# Antibody Fv changes against a Roseovarius putative small protein

Target, a putative small protein from Roseovarius: MTPRRISPQSLLSRIATLRRRHQDIDARITTEHQRPMPDMAMLKRLKQERLGLKDAIHVTRMMLGRIQPDTVRTG

Starting Fv, with VH and VL each numbered sequentially: VH: QVQLVESGGGSVQPGRSLRLSCEASGFFFRYALMHWVRQPPGKGLEWVSSISHDGDITAYADSVKGRFTISRDNARNSLYLQMNSLRLEDTAFYYCAKSSYFPSSGTIGIAYWGQGTLVTVSS VL: QSVLTQPPSASGTPGQRVTISCSGSSSIFGRYNIYWYQQLPGTAPKLLIYRNDNRPSGVPDRFSGSRSGTSASLAISGLRSEDEADYYCAAFDPSSPQDGVFGTGTKVTVL

Here is the predicted structure of the unmutated complex.
Amino acid sequence: MTPRRISPQSLLSRIATLRRRHQDIDARITTEHQRPMPDMAMLKRLKQERLGLKDAIHVTRMMLGRIQPDTVRTG
Amino acid sequence: QVQLVESGGGSVQPGRSLRLSCEASGFFFRYALMHWVRQPPGKGLEWVSSISHDGDITAYADSVKGRFTISRDNARNSLYLQMNSLRLEDTAFYYCAKSSYFPSSGTIGIAYWGQGTLVTVSS
Amino acid sequence: QSVLTQPPSASGTPGQRVTISCSGSSSIFGRYNIYWYQQLPGTAPKLLIYRNDNRPSGVPDRFSGSRSGTSASLAISGLRSEDEADYYCAAFDPSSPQDGVFGTGTKVTVL
């Protein structure tokens, strides 16, 4: 089986999808914190998902940087 | 907390196959970069294979290319290593490992390891 | 194949400072950051130092990392009996693990 080539456009699309989900999770955490009695189990789950999304975004950005070093800004 | 539990190790003759499993909990597995790392008894660590969070990007050490296949099932929070055409030199503890992002430094590195499963290849 | 070389052993008495070297090619040290792992007897490795000199939460400050040129070093100050373990340096980028490598390992003995 030959190695697959991953296009920069595919990686950029994956980053955009992950960032959109991260924004949604941030909004849900903010909303839950503002409730009179926040659901602490839900907050823990949302915060764990937010951490996982951050990992995936940064790994995908590093993969993009190896293909196009001059087009990826370091954070 | 993050837990990684490997299984599927055992003793086999050269040329046979084994399939290792790793069950993950305490984090969102579907977003994690995952690895297999091995350690022959009494010897050092050797990276074996890695797989991206969505399974589309895989990498292998030259010593295992064509014989081992990494895969994942994100619905079951499971990582796998299919090991074919096993050789004496594949004898090792096999660890499941998870990378994490470190915001203070902006880097990614292997942060969590399972306890390992022993694969012994002998005639 | 690229190799990160460590001394096979190091030793000290309680309270002493022990250092472990990790040396490699200029191609490794020009591209990758250095990580350190502690492996207590009969256990899995544990991350000790990331990106050359950073400690994750929960790692005591008596552990420190550094690098210069084509060499890196792990220092253990105030040596304790529980520090008796194998220590590995590693150089890899998780997004390109095929280019990465673990060091040969150092057994630290507390006398």
């Amino acid at each position: 089986m030959t190695p697959r080539r991953i296009s920069p456009q595919s990686l950029l699309s994956r980053i955009a999808t992950l960032r959109r989900r991260h924004q949604d999770i941030d909004a849900r955490i903010t909303t839950e914190h503002q409730r009179p009695m926040p659901d602490m189990a839900m907050l823990k789950r949302l915060k764990q998902e937010r951490l996982g999304l951050k990992d995936a975004i940064h790994v995908t950005r590093m993969m993009l940087g190896r293909i196009q070093p001059d087009t990826v800004r370091t954070g | 907390q993050v837990q990684l539990v490997e299984s599927g190790g055992g003793s086999v003759q050269p040329g046979r196959s084994l399939r290792l499993s790793c069950e993950a909990s305490g984090f969102f597995f579907r977003y994690a970069l995952m690895h297999w790392v091995r350690q022959p008894p009494g010897k050092g660590l050797e990276w074996v294979s890695s797989i991206s969070h969505d399974g589309d990007i895989t990498a292998y050490a030259d010593s295992v290319k064509g014989r081992f296949t990494i895969s994942r099932d994100n619905a079951r929070n499971s990582l796998y290593l299919q090991m074919n055409s096993l050789r004496l030199e594949d004898t090792a503890f096999y660890y499941c490992a998870k990378s994490s992002y470190f915001p203070s430094s902006g880097t990614i590195g292997i942060a969590y390891w399972g306890q390992g499963t022993l694969v012994t290849v002998s005639s | 194949q690229s190799v990160l070389t460590q001394p096979p052993s190091a030793s000290g008495t309680p309270g002493q400072r022990v250092t472990i070297s990790c040396s490699g090619s200029s191609s490794i040290f020009g591209r990758y950051n250095i990580y350190w792992y502690q492996q207590l007897p009969g256990t899995a490795p544990k991350l000790l130092i990331y990106r050359n000199d950073n400690r994750p939460s929960g790692v005591p400050d008596r552990f420190s990392g550094s690098r210069s040129g084509t060499s890196a070093s792990l220092a253990i100050s105030g040596l304790r009996s529980e520090d008796e373990a194998d220590y590995y340096c590693a150089a890899f980028d998780p997004s390109s693990p095929q280019d990465g490598v673990f060091g040969t390992g150092t057994k630290v003995t507390v006398l």

All structures here were predicted, and every binding outcome was computed from them rather than measured.

## CDR-H1, CDR-H2 and the VL loops

Round 1 made the changes VH Y31N/VL D93S. VH Tyr31 had lain against target Leu18, Glu49, Gly52, Leu53 and Ala56 and hydrogen-bonded to Glu49, while VL Asp93 only grazed target Met62. Predicted affinity decreased sharply, and no reliable pose emerged. Asparagine probably could not cover the surface under the tyrosine ring, although the VL change may have contributed.

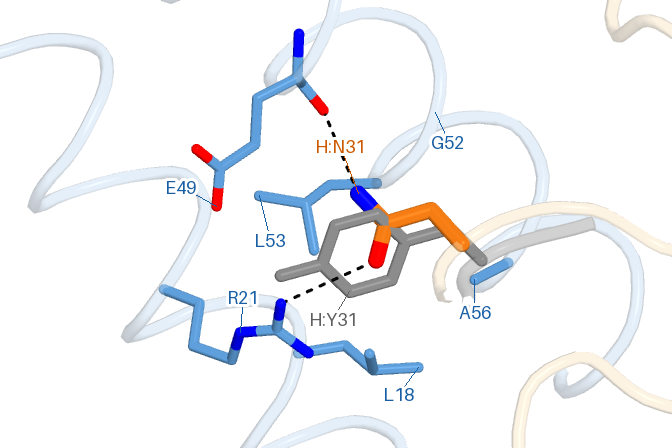
VH Y31N, with the old side chain gray, the new one orange and target residues, including Leu18, Glu49 and Leu53, blue. Each close-up shows one of several predicted models, with close polar atoms joined by dashes; some don't hold up in repeat predictions, and the text doesn't count them.

Round 2 tested VH D54W, replacing an aspartate that formed a salt bridge with target Arg14. Predicted affinity increased, making this the best design so far. The tryptophan rested against Arg14, while VH Asp56 stopped packing there but kept its own salt bridge. An indole can stack on arginine, so the loop may have gained an aromatic contact while still pairing the charge.

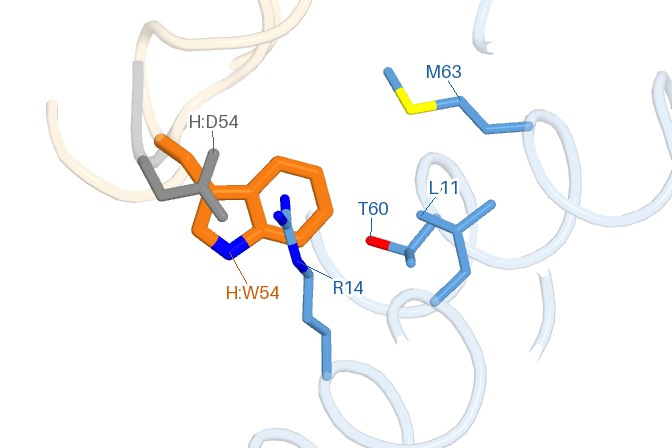
VH D54W beside target Leu11, Arg14, Thr60 and Met63.

Round 3 introduced VL N33G/P97L at two positions without stable target contact. Predicted affinity increased, and both changes were carried forward. Neither new residue settled against the target, so the contacts did not explain the gain. Adding glycine and removing proline both free the backbone, which may have reshaped the loops.

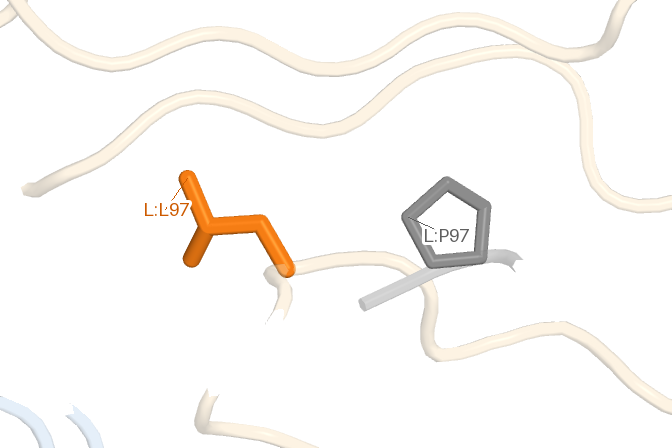
VL P97L, with the old binder laid onto the new pose and no target residue near enough to draw.

## CDR-H3 and the flanking loops

Round 4 combined VH F28Y/Y101I. VH Phe28 had touched target Gln48 and Glu49; VH Tyr101 had lain along target Lys54, Asp55 and His58, with a backbone hydrogen bond to Asp55. The result was a large decrease in predicted affinity. VH Tyr28 kept the same partners, but VH Ile101 lost Lys54 and the hydrogen bond, and contacts shifted elsewhere. A beta-branched residue may have distorted CDR-H3, though neither change was tested alone.

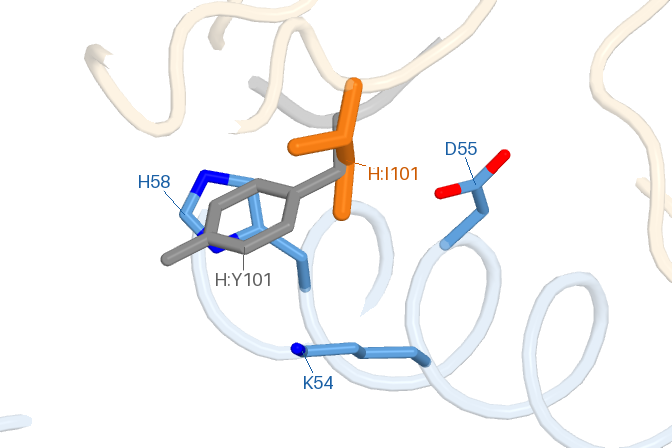
VH Y101I beside target Lys54, Asp55 and His58.

In round 5, VH I108F replaced an isoleucine seated on target His58 and Val59. Predicted affinity decreased. The phenylalanine additionally reached target Asp55 and Met62, but VH Leu33 lost target Val59 and VH Tyr101 lost target Lys54. The larger ring probably made its extra contacts by crowding its neighbours.

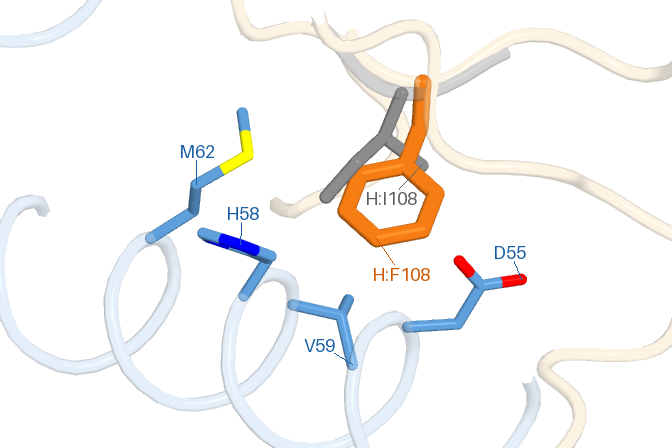
VH I108F among target Asp55, His58, Val59 and Met62.

Round 6 tried VL Y32N, where the tyrosine had only brushed target Arg66. Predicted affinity was essentially unchanged, and the change was not kept. The asparagine made similarly faint contact with target Met62, suggesting that neither residue contributed much in this design.

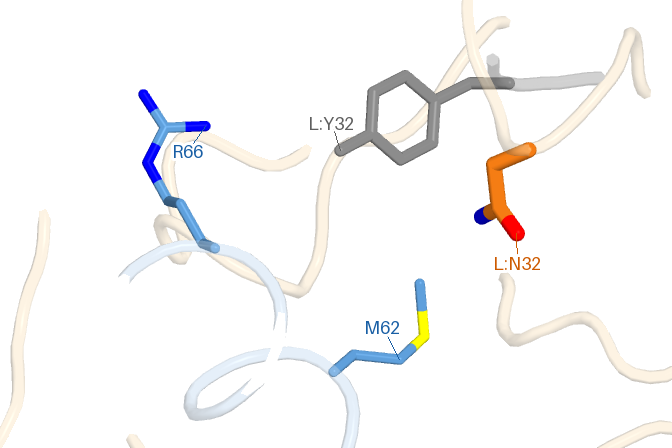
VL Y32N near target Met62 and Arg66.

Round 7 paired VL Y32F/S95R. Both old residues had skimmed target Arg66, and the serine also target Met62. Predicted affinity held level, so the round 3 design stayed. VL Phe32 had no lasting contact, VL Arg95 lay against Arg66, and VL Leu97 reached target Met63. Repulsion between the arginines may have offset the added packing.

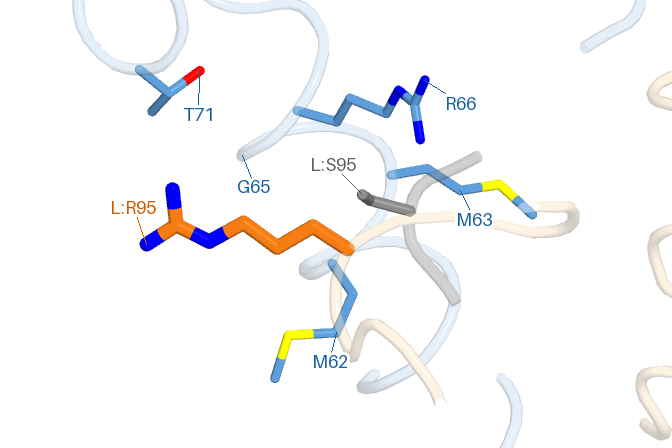
VL S95R with target residues including Met62, Met63 and Arg66.

Round 8 made VH F28Y/Y101F, altering the ring on target Gln48 and Glu49 and the ring on target Lys54, Asp55 and His58. Predicted affinity decreased. VH Tyr28 retained its partners, and VH Phe101 kept the backbone hydrogen bond to Asp55 but lost Lys54. The retained ring and bond might explain a milder decrease than in round 4. Either the added or the removed hydroxyl could have caused the remaining loss.

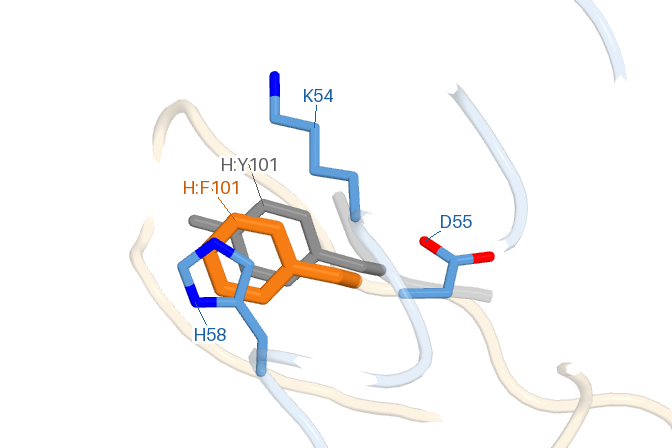
VH Y101F beside target Lys54, Asp55 and His58.

## CDR-H2 and the CDR-L3 side

Round 9 applied VH W54F/D56Y to two partners of target Arg14, the tryptophan lying against it and the aspartate pairing its charge. Predicted affinity decreased steeply, and the complex could not be modelled with confidence. Shrinking the ring while removing the nearby acid plausibly left Arg14 poorly accommodated.

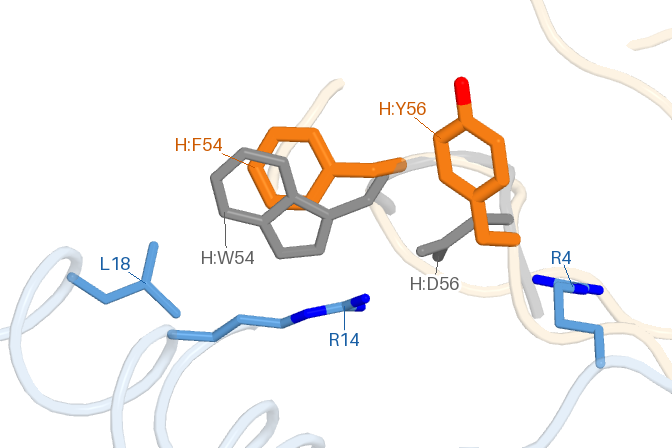
VH W54F/D56Y laid onto the earlier design's pose, with target Arg4, Arg14 and Leu18.

Round 10 brought in VL F29I/Q98I, where neither old residue had consistently touched the target. Predicted affinity increased, and this became the best design so far. VL Ile98 met target Met63, and neighbouring VL Leu97 now lay against target Met63 and Ile67. A small hydrophobic cluster was a likely reason, although VL Ile29, still without stable contact, could have helped indirectly.

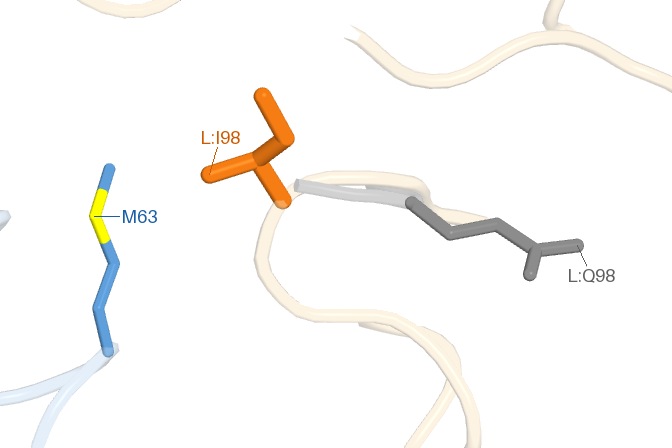
VL Q98I beside target Met63, with the old binder laid onto the new pose.

## The VH aromatics and their surroundings

Round 11 tested VH Y101N/VL S96T. VH Tyr101 had covered target Asp55 and His58 with a backbone hydrogen bond to Asp55, and VL Ser96 had a backbone hydrogen bond to target Arg66. A large decrease in predicted affinity followed. VH Asn101 kept the same contacts, while VL Thr96 leaned on Arg66 without the bond. VL Asp93 also lost its bond to Arg66, VL Leu97 lost target Ile67, and VL Ile98 lost target Met63. The missing ring, the disturbed CDR-L3 or both could have been responsible.

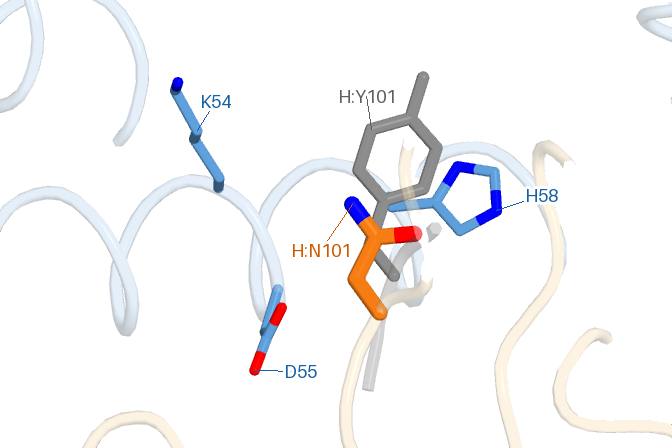
VH Y101N beside target Lys54, Asp55 and His58.

Round 12 combined VH F28Y/S99L. VH Phe28 had rested on target Gln48 and Glu49, and VH Ser99 had scarcely reached target Asp55. Predicted affinity decreased. VH Tyr28 kept its partners and VH Leu99 found target Val59, but VH Arg30 lost its salt bridge to Glu49, which may have outweighed the new packing. Every variant containing VH F28Y had fared worse, though always with a second change.

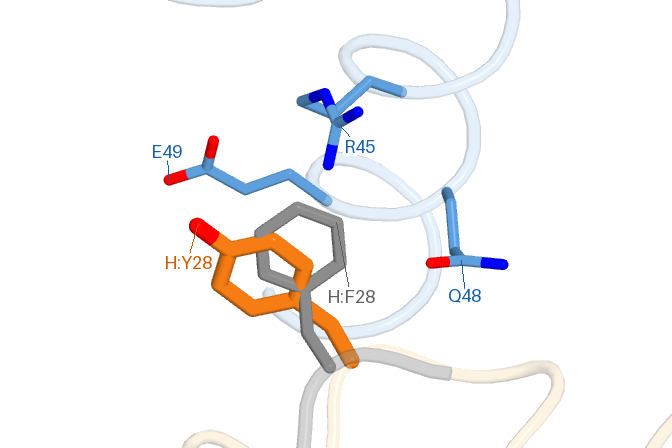
VH F28Y beside target Arg45, Gln48 and Glu49.

Round 13 introduced VH Y31H/VL Y32H. The VH tyrosine had spanned target Leu18, Glu49, Gly52, Leu53 and Ala56, and the VL tyrosine by now sat on target Met62. Predicted affinity decreased greatly. VH His31 held only Gly52 and Leu53, without the hydrogen bond to Glu49, and VL His32 made no stable contact. Together with round 1, this suggested that the VH site needed tyrosine's reach, though neither round isolated it.

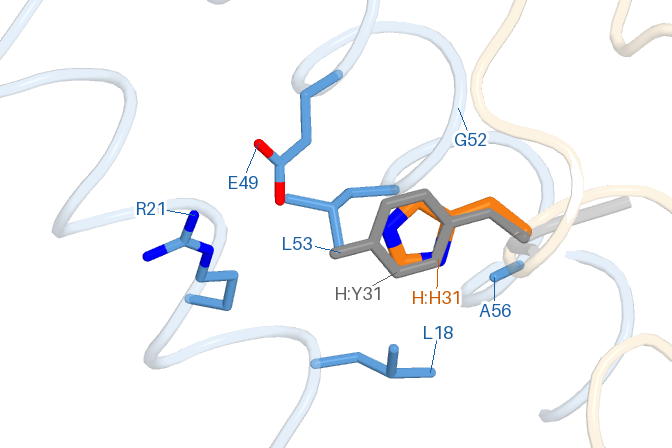
VH Y31H with target residues including Leu18, Glu49, Gly52 and Leu53.

## CDR-H2 and the VL contacts around target Arg66

Round 14 made VH W54D/VL F92L. VH Trp54 had contacted target Arg14 and Thr60, and VL Phe92 target Met62 and Arg66. Predicted affinity stayed about the same, and the pair was set aside. VH Asp54 restored the salt bridge to Arg14, while VL Leu92 kept only Met62. Tryptophan's advantage in round 2 may have depended on the surrounding design, or the VL change may have compensated for its removal.

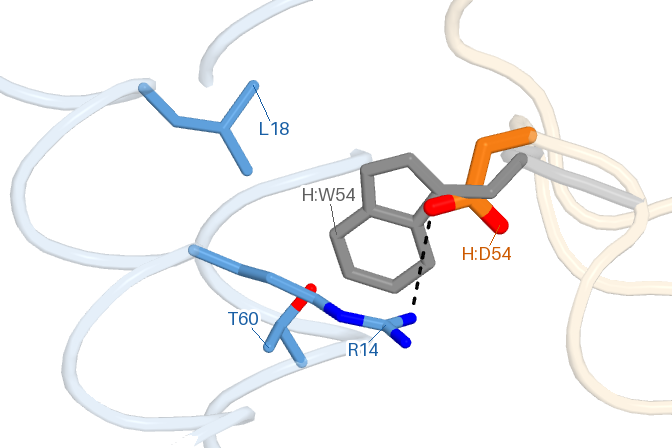
VH W54D near target Arg14, Leu18 and Thr60.

Round 15 tried VH S52K/W54G, replacing a serine that grazed target Met63 and the tryptophan on target Arg14 and Thr60. Predicted affinity decreased sharply, with no dependable pose to inspect. Glycine could offer Arg14 neither a ring nor an acid, and the lysine may have added unwelcome bulk and positive charge.

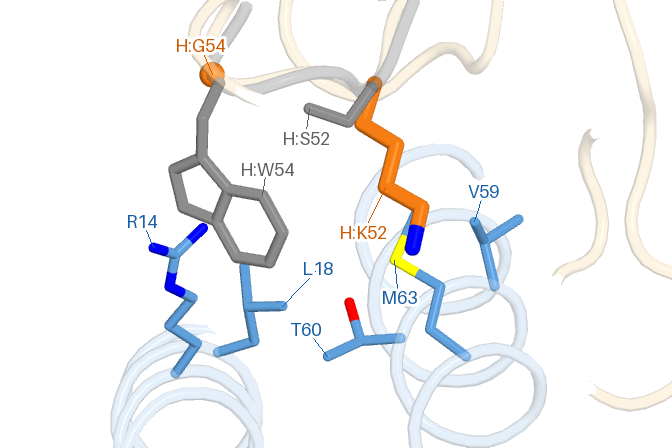
VH S52K/W54G laid onto the earlier design's pose, with target residues including Arg14, Thr60 and Met63.

In round 16, VH I57M replaced an isoleucine touching target Ile6. This decreased predicted affinity. The methionine kept Ile6 and added target Met63, but VL Asp93 and Ser96 lost their backbone hydrogen bonds to target Arg66, and VL Leu97 left target Ile67. The longer side chain may have displaced CDR-L3 from the surface they shared.

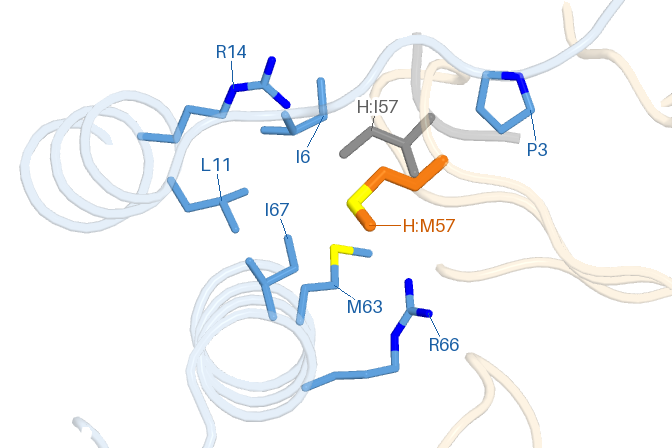
VH I57M with target residues including Ile6, Met63, Arg66 and Ile67.

Round 17 paired VL S96L/D99N. The serine had a backbone hydrogen bond to target Arg66, which the aspartate only brushed. Predicted affinity hardly moved, and neither change was retained. Both new residues lacked stable contacts, and VL Leu97 lost target Ile67. These contacts therefore seemed dispensable, and their loss alone was unlikely to explain round 16.

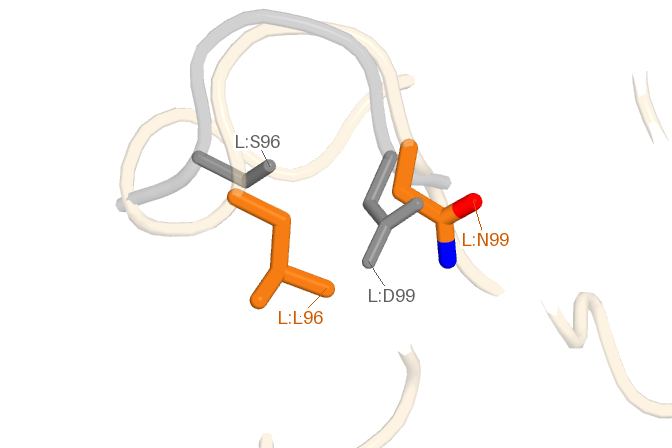
VL S96L/D99N, with no target residue near enough to draw.

Round 18 tested VL Y32R, replacing the ring on target Met62. Predicted affinity decreased. The arginine found no steady partner, VL Asp93 and Ser96 lost their hydrogen bonds to target Arg66, and VL Leu97 lost target Ile67. Since neutral asparagine had been tolerated here in an earlier design, positive charge near Arg66 was a plausible cause, as was losing the newer Met62 contact.

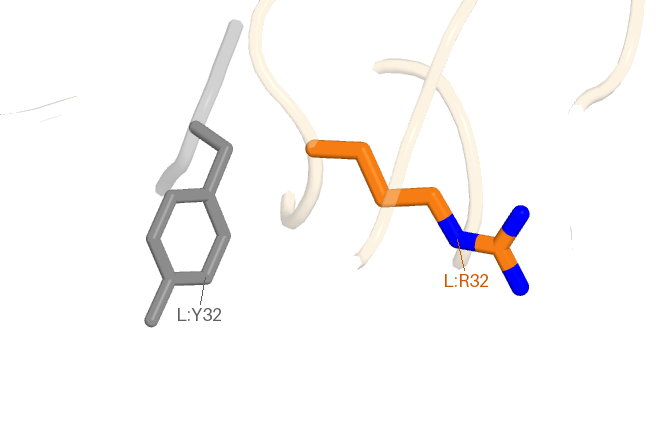
VL Y32R, with the old binder laid onto the new pose and no target residue near enough to draw.

## The whole interface

The best design overall came from round 10 and carried VH D54W with VL F29I/N33G/P97L/Q98I. Its predicted affinity had increased greatly over the start, and its interface was modelled with confidence.

Final Fv: VH: QVQLVESGGGSVQPGRSLRLSCEASGFFFRYALMHWVRQPPGKGLEWVSSISHWGDITAYADSVKGRFTISRDNARNSLYLQMNSLRLEDTAFYYCAKSSYFPSSGTIGIAYWGQGTLVTVSS VL: QSVLTQPPSASGTPGQRVTISCSGSSSIIGRYGIYWYQQLPGTAPKLLIYRNDNRPSGVPDRFSGSRSGTSASLAISGLRSEDEADYYCAAFDPSSLIDGVFGTGTKVTVL

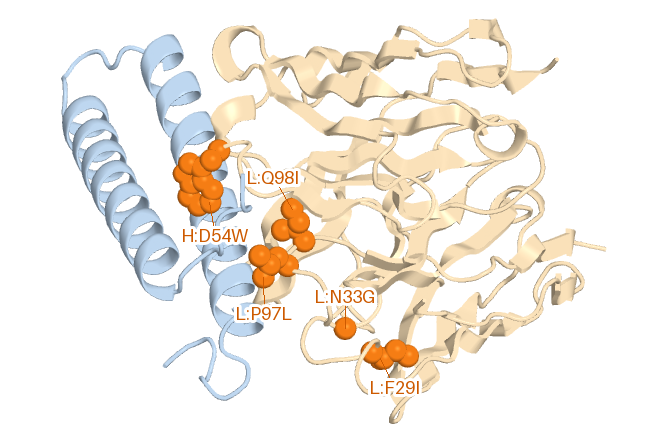
The final complex, with the target pale blue, the binder pale orange and side chains that differ from the start as orange spheres.

The predictions favored aromatic VH residues along the target helix: Phe28 on target Gln48 and Glu49, Tyr31 across target Leu18 and the face from Glu49 to Ala56, and Tyr101 on target Asp55 and His58. Support for these came from paired changes. Single changes favored isoleucine over phenylalanine at VH 108 and over methionine at VH 57.

Target Arg14 was best served by VH Asp56 with tryptophan at VH 54, although aspartate there remained competitive in one pairing. The salt bridges from VH Arg30 to target Glu49 and VH Lys98 to target Asp55 persisted but were never tested directly. On the VL side, the favored design placed aliphatic residues at 97 and 98 against the target's Met63 and Ile67 patch, with CDR-L3 hydrogen-bonded to target Arg66.

The predictions argued against shrinking the VH tyrosines, stripping target Arg14 of its partners, placing arginine at VL 32, and adding bulk that gained contacts at a neighbour's expense.